Designing a minibinder against endoribonuclease YbeY

The target is endoribonuclease YbeY from unclassified Spirochaetota.

Target sequence: MQKIVDISYQKEEYKKIISIKEIEEWSKEIIAQARLENVFFSIFFCDDKTMTELNKNYRDIDKTTDVLSFSQIEGEEIIWTNKKFIGDIVISMPQAVRQSEEIGKPAQSEVKLLILHGFLHLLGYDHETDDGEMDTIQKEYLKMLGETIE

Starting binder: MSLFEEYLTNPKLLVEIFLIADKYGVKGSGEESKEVEEAKEELREKYKDISDEDFDEIFDFRLKQWFNLKKKQ

Here is the predicted structure of the unmutated complex.
């Protein structure tokens, strides 16, 4: 009905790992679990080169990572078409695939986890500076949303 | 979705603006360096299907977002 997420793939092949429809359904469940209304955010799936460039540019770390989030919640409120823009999530698809292989789960499942992780970062959770609060809420979301996905 | 929303969340444009911000620095004052303004005009030529007013708004928004995010680090 209302668009809640804007999805971009740097490479068309990334759509085979997780589709736009799957991401939209997952994002709707995450937003509902967070008890937010009339928000939207963007997700960009990129390669390691682009992620390394962004991570070096933004965090001064000259290497790739799995997810970066550029939150807009603490900035000036930005509203388009009756929706509040809360930020951008950038995910390296090659890194997500490597991580999924290391732990033996489907790449789609790892991407869903990274989307949730990035979303919690948009809301201001930061596992490096909190007392495990992000890990706790992330586990809670996975439990509740896993029961609704099946 | 309007062209404005489409370009607001366009990842290629986001990356290009962030690279400009990193390369030349951002003052945060609303009057940026000549290097930033020249890079802005060069970038505008790649996005002629959006109005100048909308391009200016998106560019300024991303530059401010960059400034605020870096300031918190």
């Amino acid at each position: 009905m209302q668009k809640i997420v804007d999805i971009s793939y740097q490479k068309e092949e990334y759509k085979k790992i997780i589709s736009i429809k799957e991401i939209e359904e997952w994002s709707k469940e995450i937003i509902a679990q967070a008890r937010l209304e009339n928000v939207f955010f963007s997700i960009f799936f990129c390669d390691d080169k682009t992620m390394t460039e962004l991570n070096k540019n933004y965090r001064d770390i000259d290497k790739t990572t799995d997810v970066l989030s550029f939150s807009q919640i603490e900035g000036e409120e930005i509203i388009w078409t009756n929706k509040k823009f809360i930020g951008d999530i950038v995910i390296s698809m090659p890194q997500a695939v490597r991580q999924s292989e290391e732990i033996g789960k489907p790449a789609q499942s790892e991407v869903k986890l990274l989307i949730l992780h990035g979303f919690l970062h948009l809301l201001g959770y930061d596992h490096e500076t909190d007392d495990g609060e992000m890990d706790t809420i992330q586990k809670e979301y996975l439990k509740m949303l896993g029961e609704t996905i099946e | 979705m309007s062209l404005f929303e489409e370009y607001l969340t366009n990842p290629k444009l986001l990356v290009e603006i962030f690279l400009i911000a990193d390369k030349y620095g951002v003052k945060g004052s609303g009057e940026e360096s000549k290097e930033v303004e020249e890079a802005k005009e060069e970038l505008r030529e790649k996005y002629k299907d959006i109005s100048d007013e909308d391009f200016d708004e998106i560019f300024d928004f991303r530059l401010k977002q960059w400034f605020n995010l870096k300031k918190k680090q």

All structures and binding effects here come from computation, not measurement.

Trial 1. Q: Is it correct to say that R62E outperforms the starting design, the first reference? A: Incorrect; it is predicted to underperform badly. R62, in the binder's fourth helix, forms a salt bridge with target D88, and the variant has no reliable pose. Glutamate probably turns that attraction into repulsion.

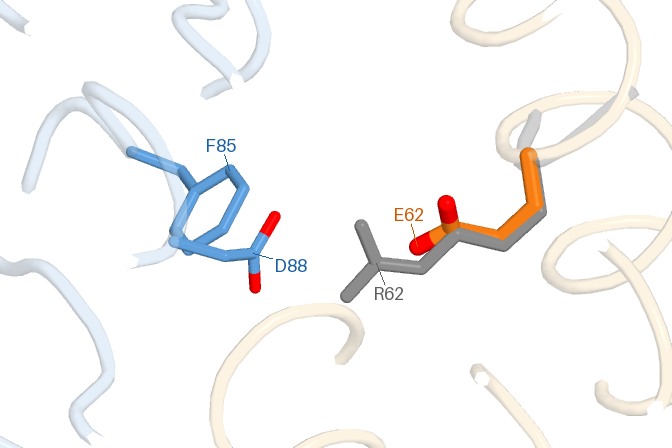
R62E overlaid on the reference pose near target F85 and D88, with the old side chain gray, the new one orange and target residues blue. Dashes in these pictures mark polar contacts in a single prediction; the discussion ignores those that don't recur across predictions.

Trial 2. Q: I'm deciding whether to order E5D. Does it bind better or worse than the reference? A: Worse; predicted binding drops. In the first helix, the shorter aspartate still rests against target W80 and adds a hydrogen bond to it. Binder L19 loses target E53, however, which may outweigh that gain.

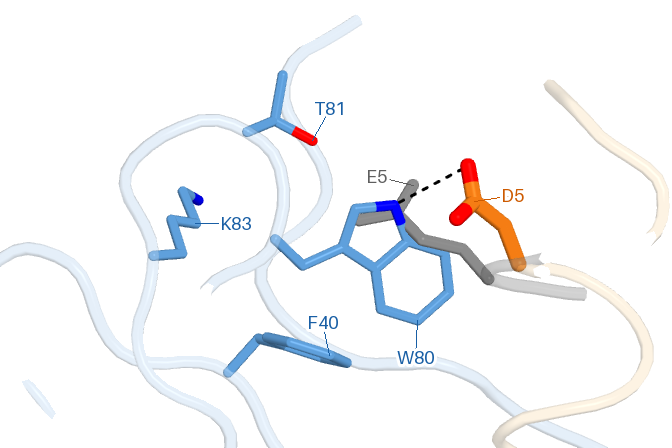
E5D near target F40, W80, T81 and K83.

Trial 3. Q: Does K12E make the association less stable? A: No, the modelled association becomes more stable, and this variant becomes the reference. Neither side chain at this second-helix position touches the target steadily, so contacts do not explain the gain.

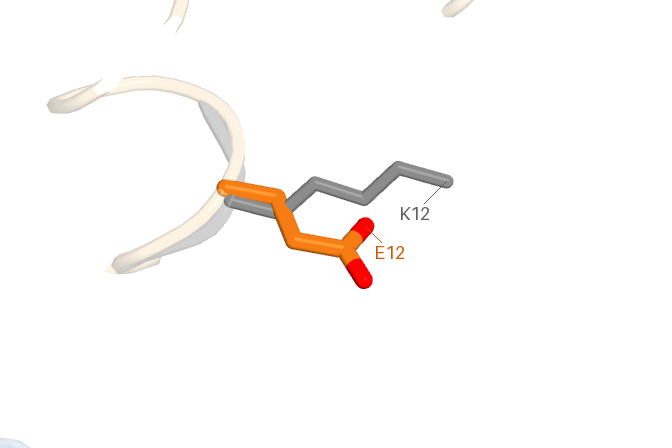
K12E, with no target residue close enough to draw.

Trial 4. Q: Would L14D, V15K and K70T together make a stronger or weaker candidate? A: Much weaker, the prediction suggests. In the reference, second-helix L14 and V15 lie against target D88 and L54, while fourth-helix K70 hydrogen-bonds to the backbone of target N57 and Y58. The variant finds no dependable pose. Placing charges at two hydrophobic contacts is plausibly costly, but no single change can be blamed.

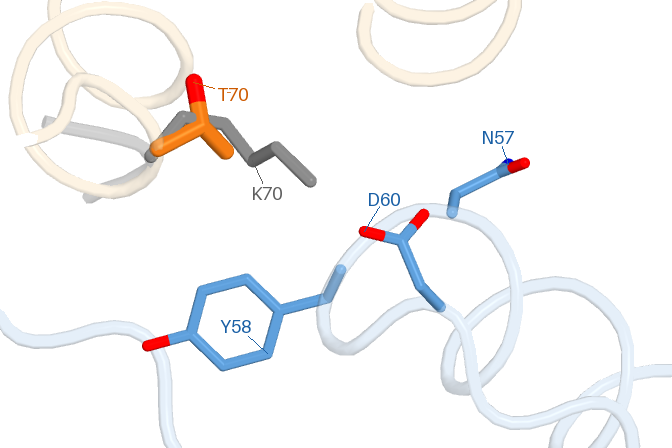
K70T overlaid on the reference pose near target N57, Y58 and D60.

Trial 5. Q: Is it correct that F61Y outperforms the reference? A: Incorrect; it is predicted to underperform. F61, in the fourth helix, nestles against target Q72, I78 and F85. Tyrosine keeps the last two but loses Q72, and binder E5 and Q73 also give up contacts. Gains elsewhere apparently do not compensate.

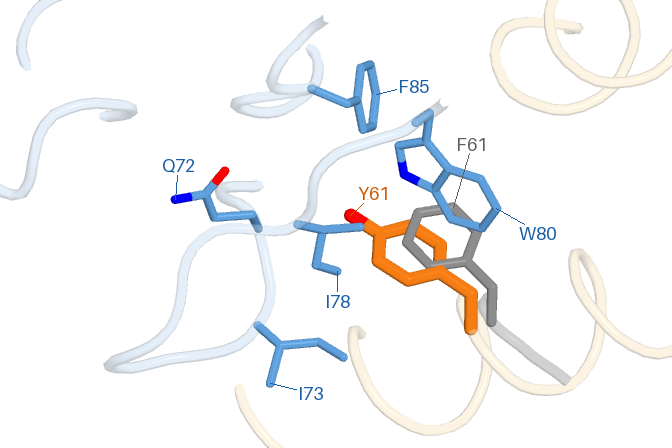
F61Y among target Q72, I73, I78, W80 and F85.

Trial 6. Q: If I order P11A, should I expect better or worse binding? A: Far better; predicted binding improves greatly, making this the reference. Proline, early in the second helix, touches target S8 and F44. With alanine the pose shifts: A11 fits against target S42, I43, F44 and D88, and its backbone hydrogen-bonds to S42 and D88. Alanine's small size and backbone NH, which proline lacks, probably let it settle against these strands.

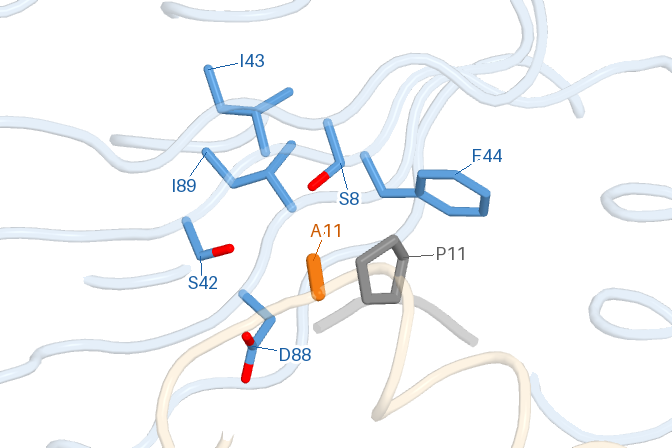
P11A beside target S8, S42, I43, F44, D88 and I89.

Trial 7. Q: Do M1Q, S29V and E41K together destabilize the association? A: No, it is computed to be more stable, and all three carry forward in the new reference. Terminal M1 touches target K3 and W80, whereas glutamine makes no lasting contact. Loop position 29 and third-helix position 41 have none before or after. Elsewhere, binder K64 gains a salt bridge with target E76, and binder F18 and F61 reach target L54 and Q72. These may help, but no one change can take the credit.

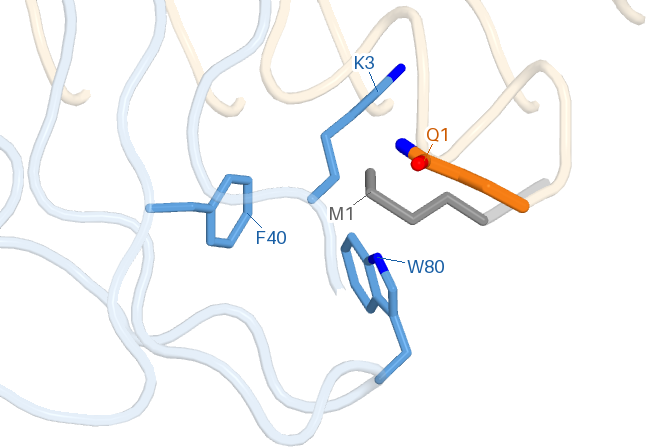
M1Q near target K3, F40 and W80.

Trial 8. Q: Is a variant with E12K, D22R and Q65R a stronger or weaker candidate? A: Far weaker, by prediction. K12 keeps the contact that E12 now makes with target F44. Second-helix R22 still touches target N57 but brings a positive charge near target K56. Fourth-helix R65 trades glutamine's hydrogen bonds to target Q72 and the F70 backbone for one to the S71 backbone. Repulsion and lost bonds could both contribute.

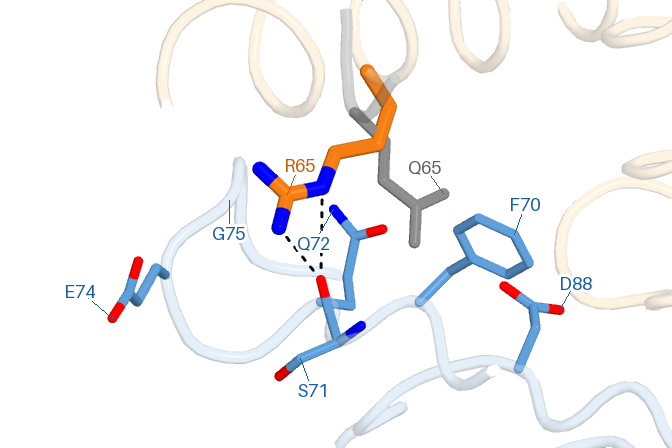
Q65R near target F70, S71, Q72, E74, G75 and D88.

Trial 9. Q: Is it correct that E12D outperforms the reference? A: Incorrect; it underperforms in the prediction. Aspartate keeps both the charge and the contact with target F44. Binder Q65 no longer rests against target Q72, but the contacts offer no clear explanation.

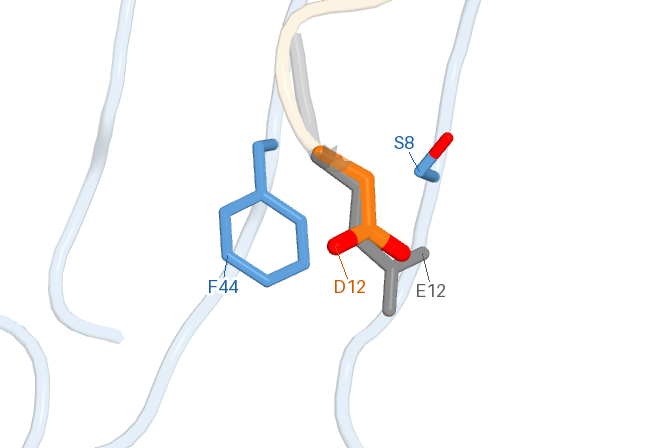
E12D beside target S8 and F44.

Trial 10. Q: Would ordering F61Y on the current reference get me better or worse binding? A: Neither; predicted binding is about the same. This time tyrosine keeps phenylalanine's contacts, target Q72 and I78, and hydrogen-bonds to Q72 and the E76 backbone. Binder Q65 loses its bond to the target F70 backbone, perhaps offsetting that. Compared with trial 5, the hydroxyl's effect seems to depend on the surrounding pose.

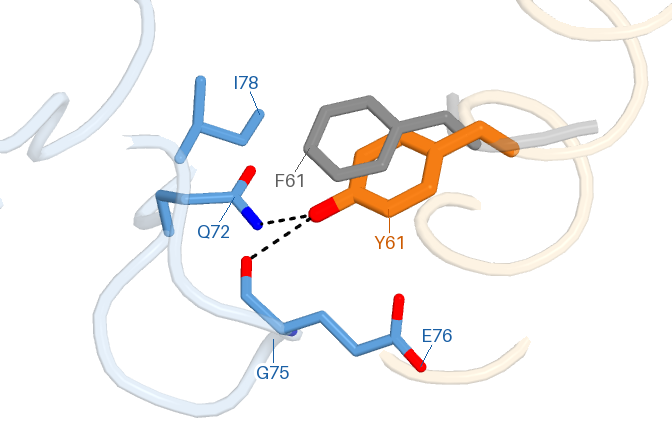
F61Y beside target Q72, G75, E76 and I78.

Trial 11. Q: Does N10S make the association less stable? A: No, modelled stability is about the same. N10, in the loop between the first two helices, hydrogen-bonds to target D6 and S8. Serine only grazes target S8, S42 and D88, so those bonds appear dispensable.

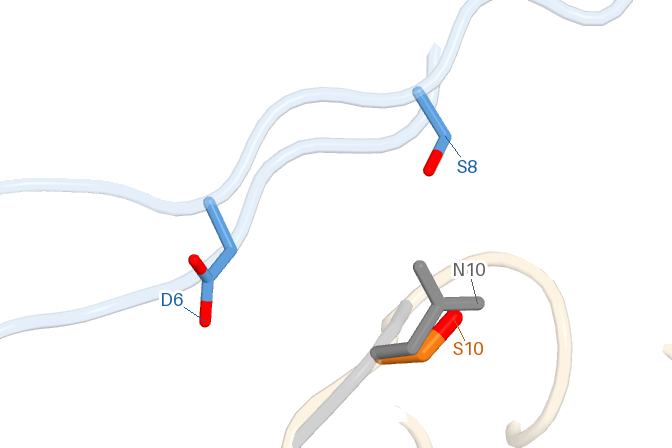
N10S near target D6 and S8.

Trial 12. Q: Would F4Y be a stronger or weaker candidate? A: Neither; it seems equivalent in the prediction. F4, in the first helix, leans on target W80, while tyrosine holds no steady contact. This ring contact may matter little, or small gains elsewhere may cover its loss.

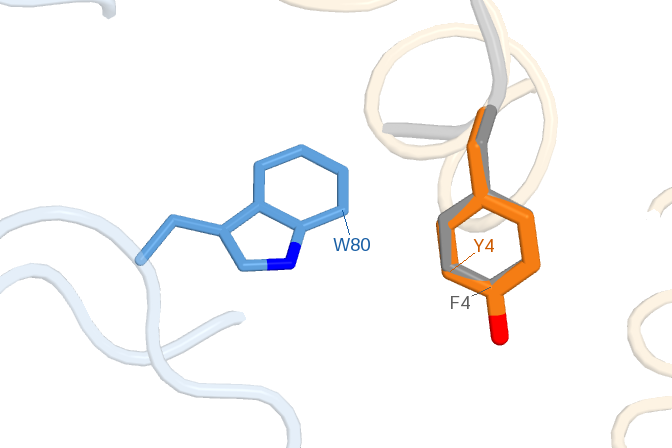
F4Y near target W80.

Trial 13. Q: Is it correct that N10D, K64Y and K72P together outperform the reference? A: Incorrect; they are predicted to fall far short. D10 loses asparagine's hydrogen bonds and puts a negative charge near target D6. In the fourth helix, Y64 and P72 give up the lysines' salt bridges with target E76 and E74, and proline may distort the helix end. Given trial 11, the missing N10 bonds alone are an unlikely cause, but the other effects cannot be separated.

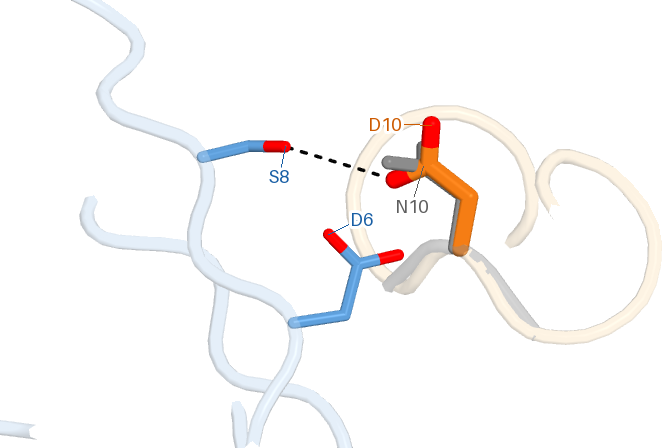
N10D near target D6 and S8.

Trial 14. Q: I'm considering ordering F67L. Does it bind better or worse? A: Neither; expected binding is about the same. Both side chains at this fourth-helix position lack steady target contact, which probably explains why the smaller hydrophobic residue is tolerated.

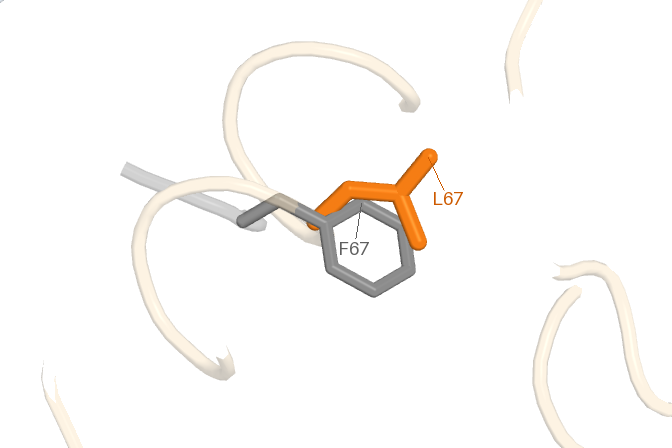
F67L, with no target residue close enough to draw.

Trial 15. Q: Does E12K alone make the association less stable? A: No, computed stability is about the same. Lysine keeps the contact with target F44 and adds S8. This points to D22R, Q65R or their combination with it in trial 8. Since lysine now matches glutamate while aspartate does worse, length may matter more than charge in this pose, though trial 3 remains unexplained.

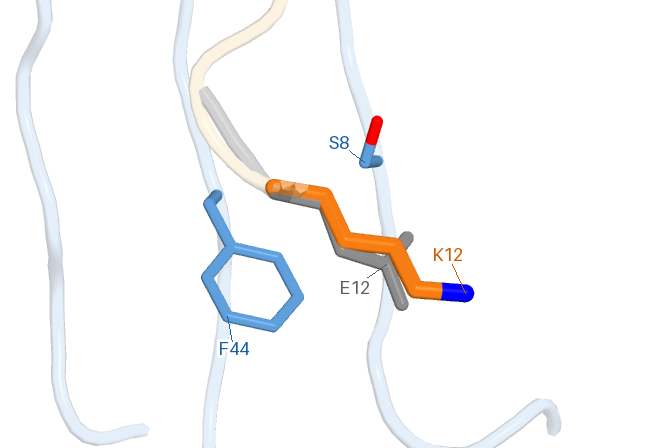
E12K beside target S8 and F44.

Trial 16. Q: Would W66N be a stronger or weaker candidate? A: Much weaker, it seems from the prediction. W66, in the fourth helix, lies against target N57, Y58 and F70, and asparagine holds none of these contacts. A small polar side chain probably cannot cover this largely aromatic patch.

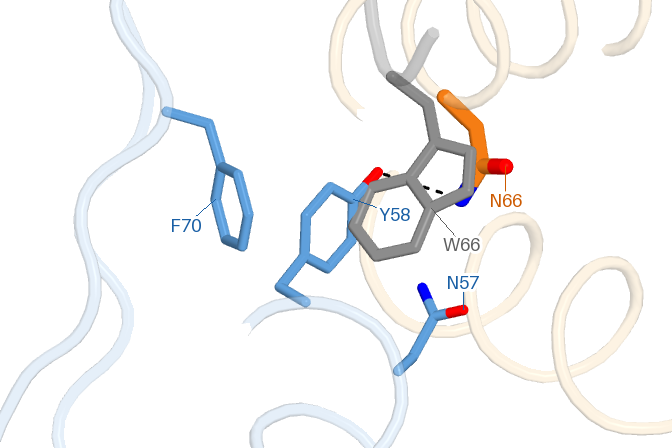
W66N near target N57, Y58 and F70.

The best design is the reference from trial 7. It carries M1Q, P11A, K12E, S29V and E41K, and is predicted to bind far better than the start, with a confidently modelled interface.

Final binder: QSLFEEYLTNAELLVEIFLIADKYGVKGVGEESKEVEEAKKELREKYKDISDEDFDEIFDFRLKQWFNLKKKQ

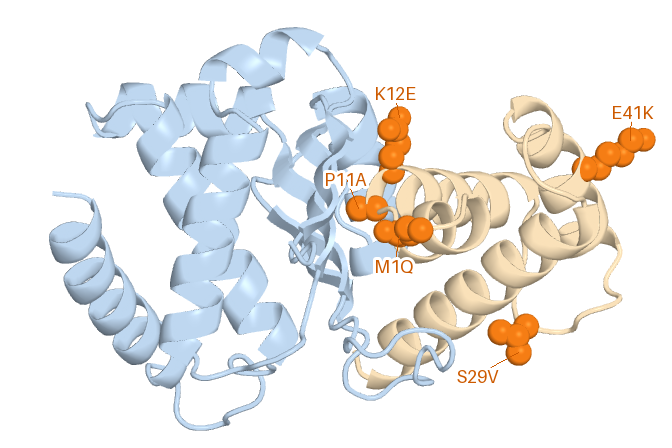
The final complex, with the target pale blue, the binder pale orange and side chains that differ from the start as orange spheres.

Q: What does this target want from a binder? A: The predictions favor a binder that holds it mainly through the second and fourth helices. Single changes give the clearest support to a small residue with a free backbone NH at binder position 11, against target S42 to F44; a positive side chain at 62, facing target D88; and a large aromatic at 66, against target Y58 and F70.

Hydrophobic binder residues L14, V15, F18, L19 and L69 cover target F44, L54, Y58, F70 and V90. Binder Q65 supplies hydrogen bonds around target Q72, and K64 and K72 pair with target E76 and E74. These are worth keeping, though they were changed only in groups or not at all. Binder positions 4, 10, 61 and 67 tolerate the conservative replacements Y, S, Y and L in the final pose.

The predictions disfavor proline at 11, glutamate at 62, asparagine at 66, and shortening glutamate to aspartate at 5 or 12. With less certainty, they also warn against charges at 14 and 15, and like charges beside target D6 or K56.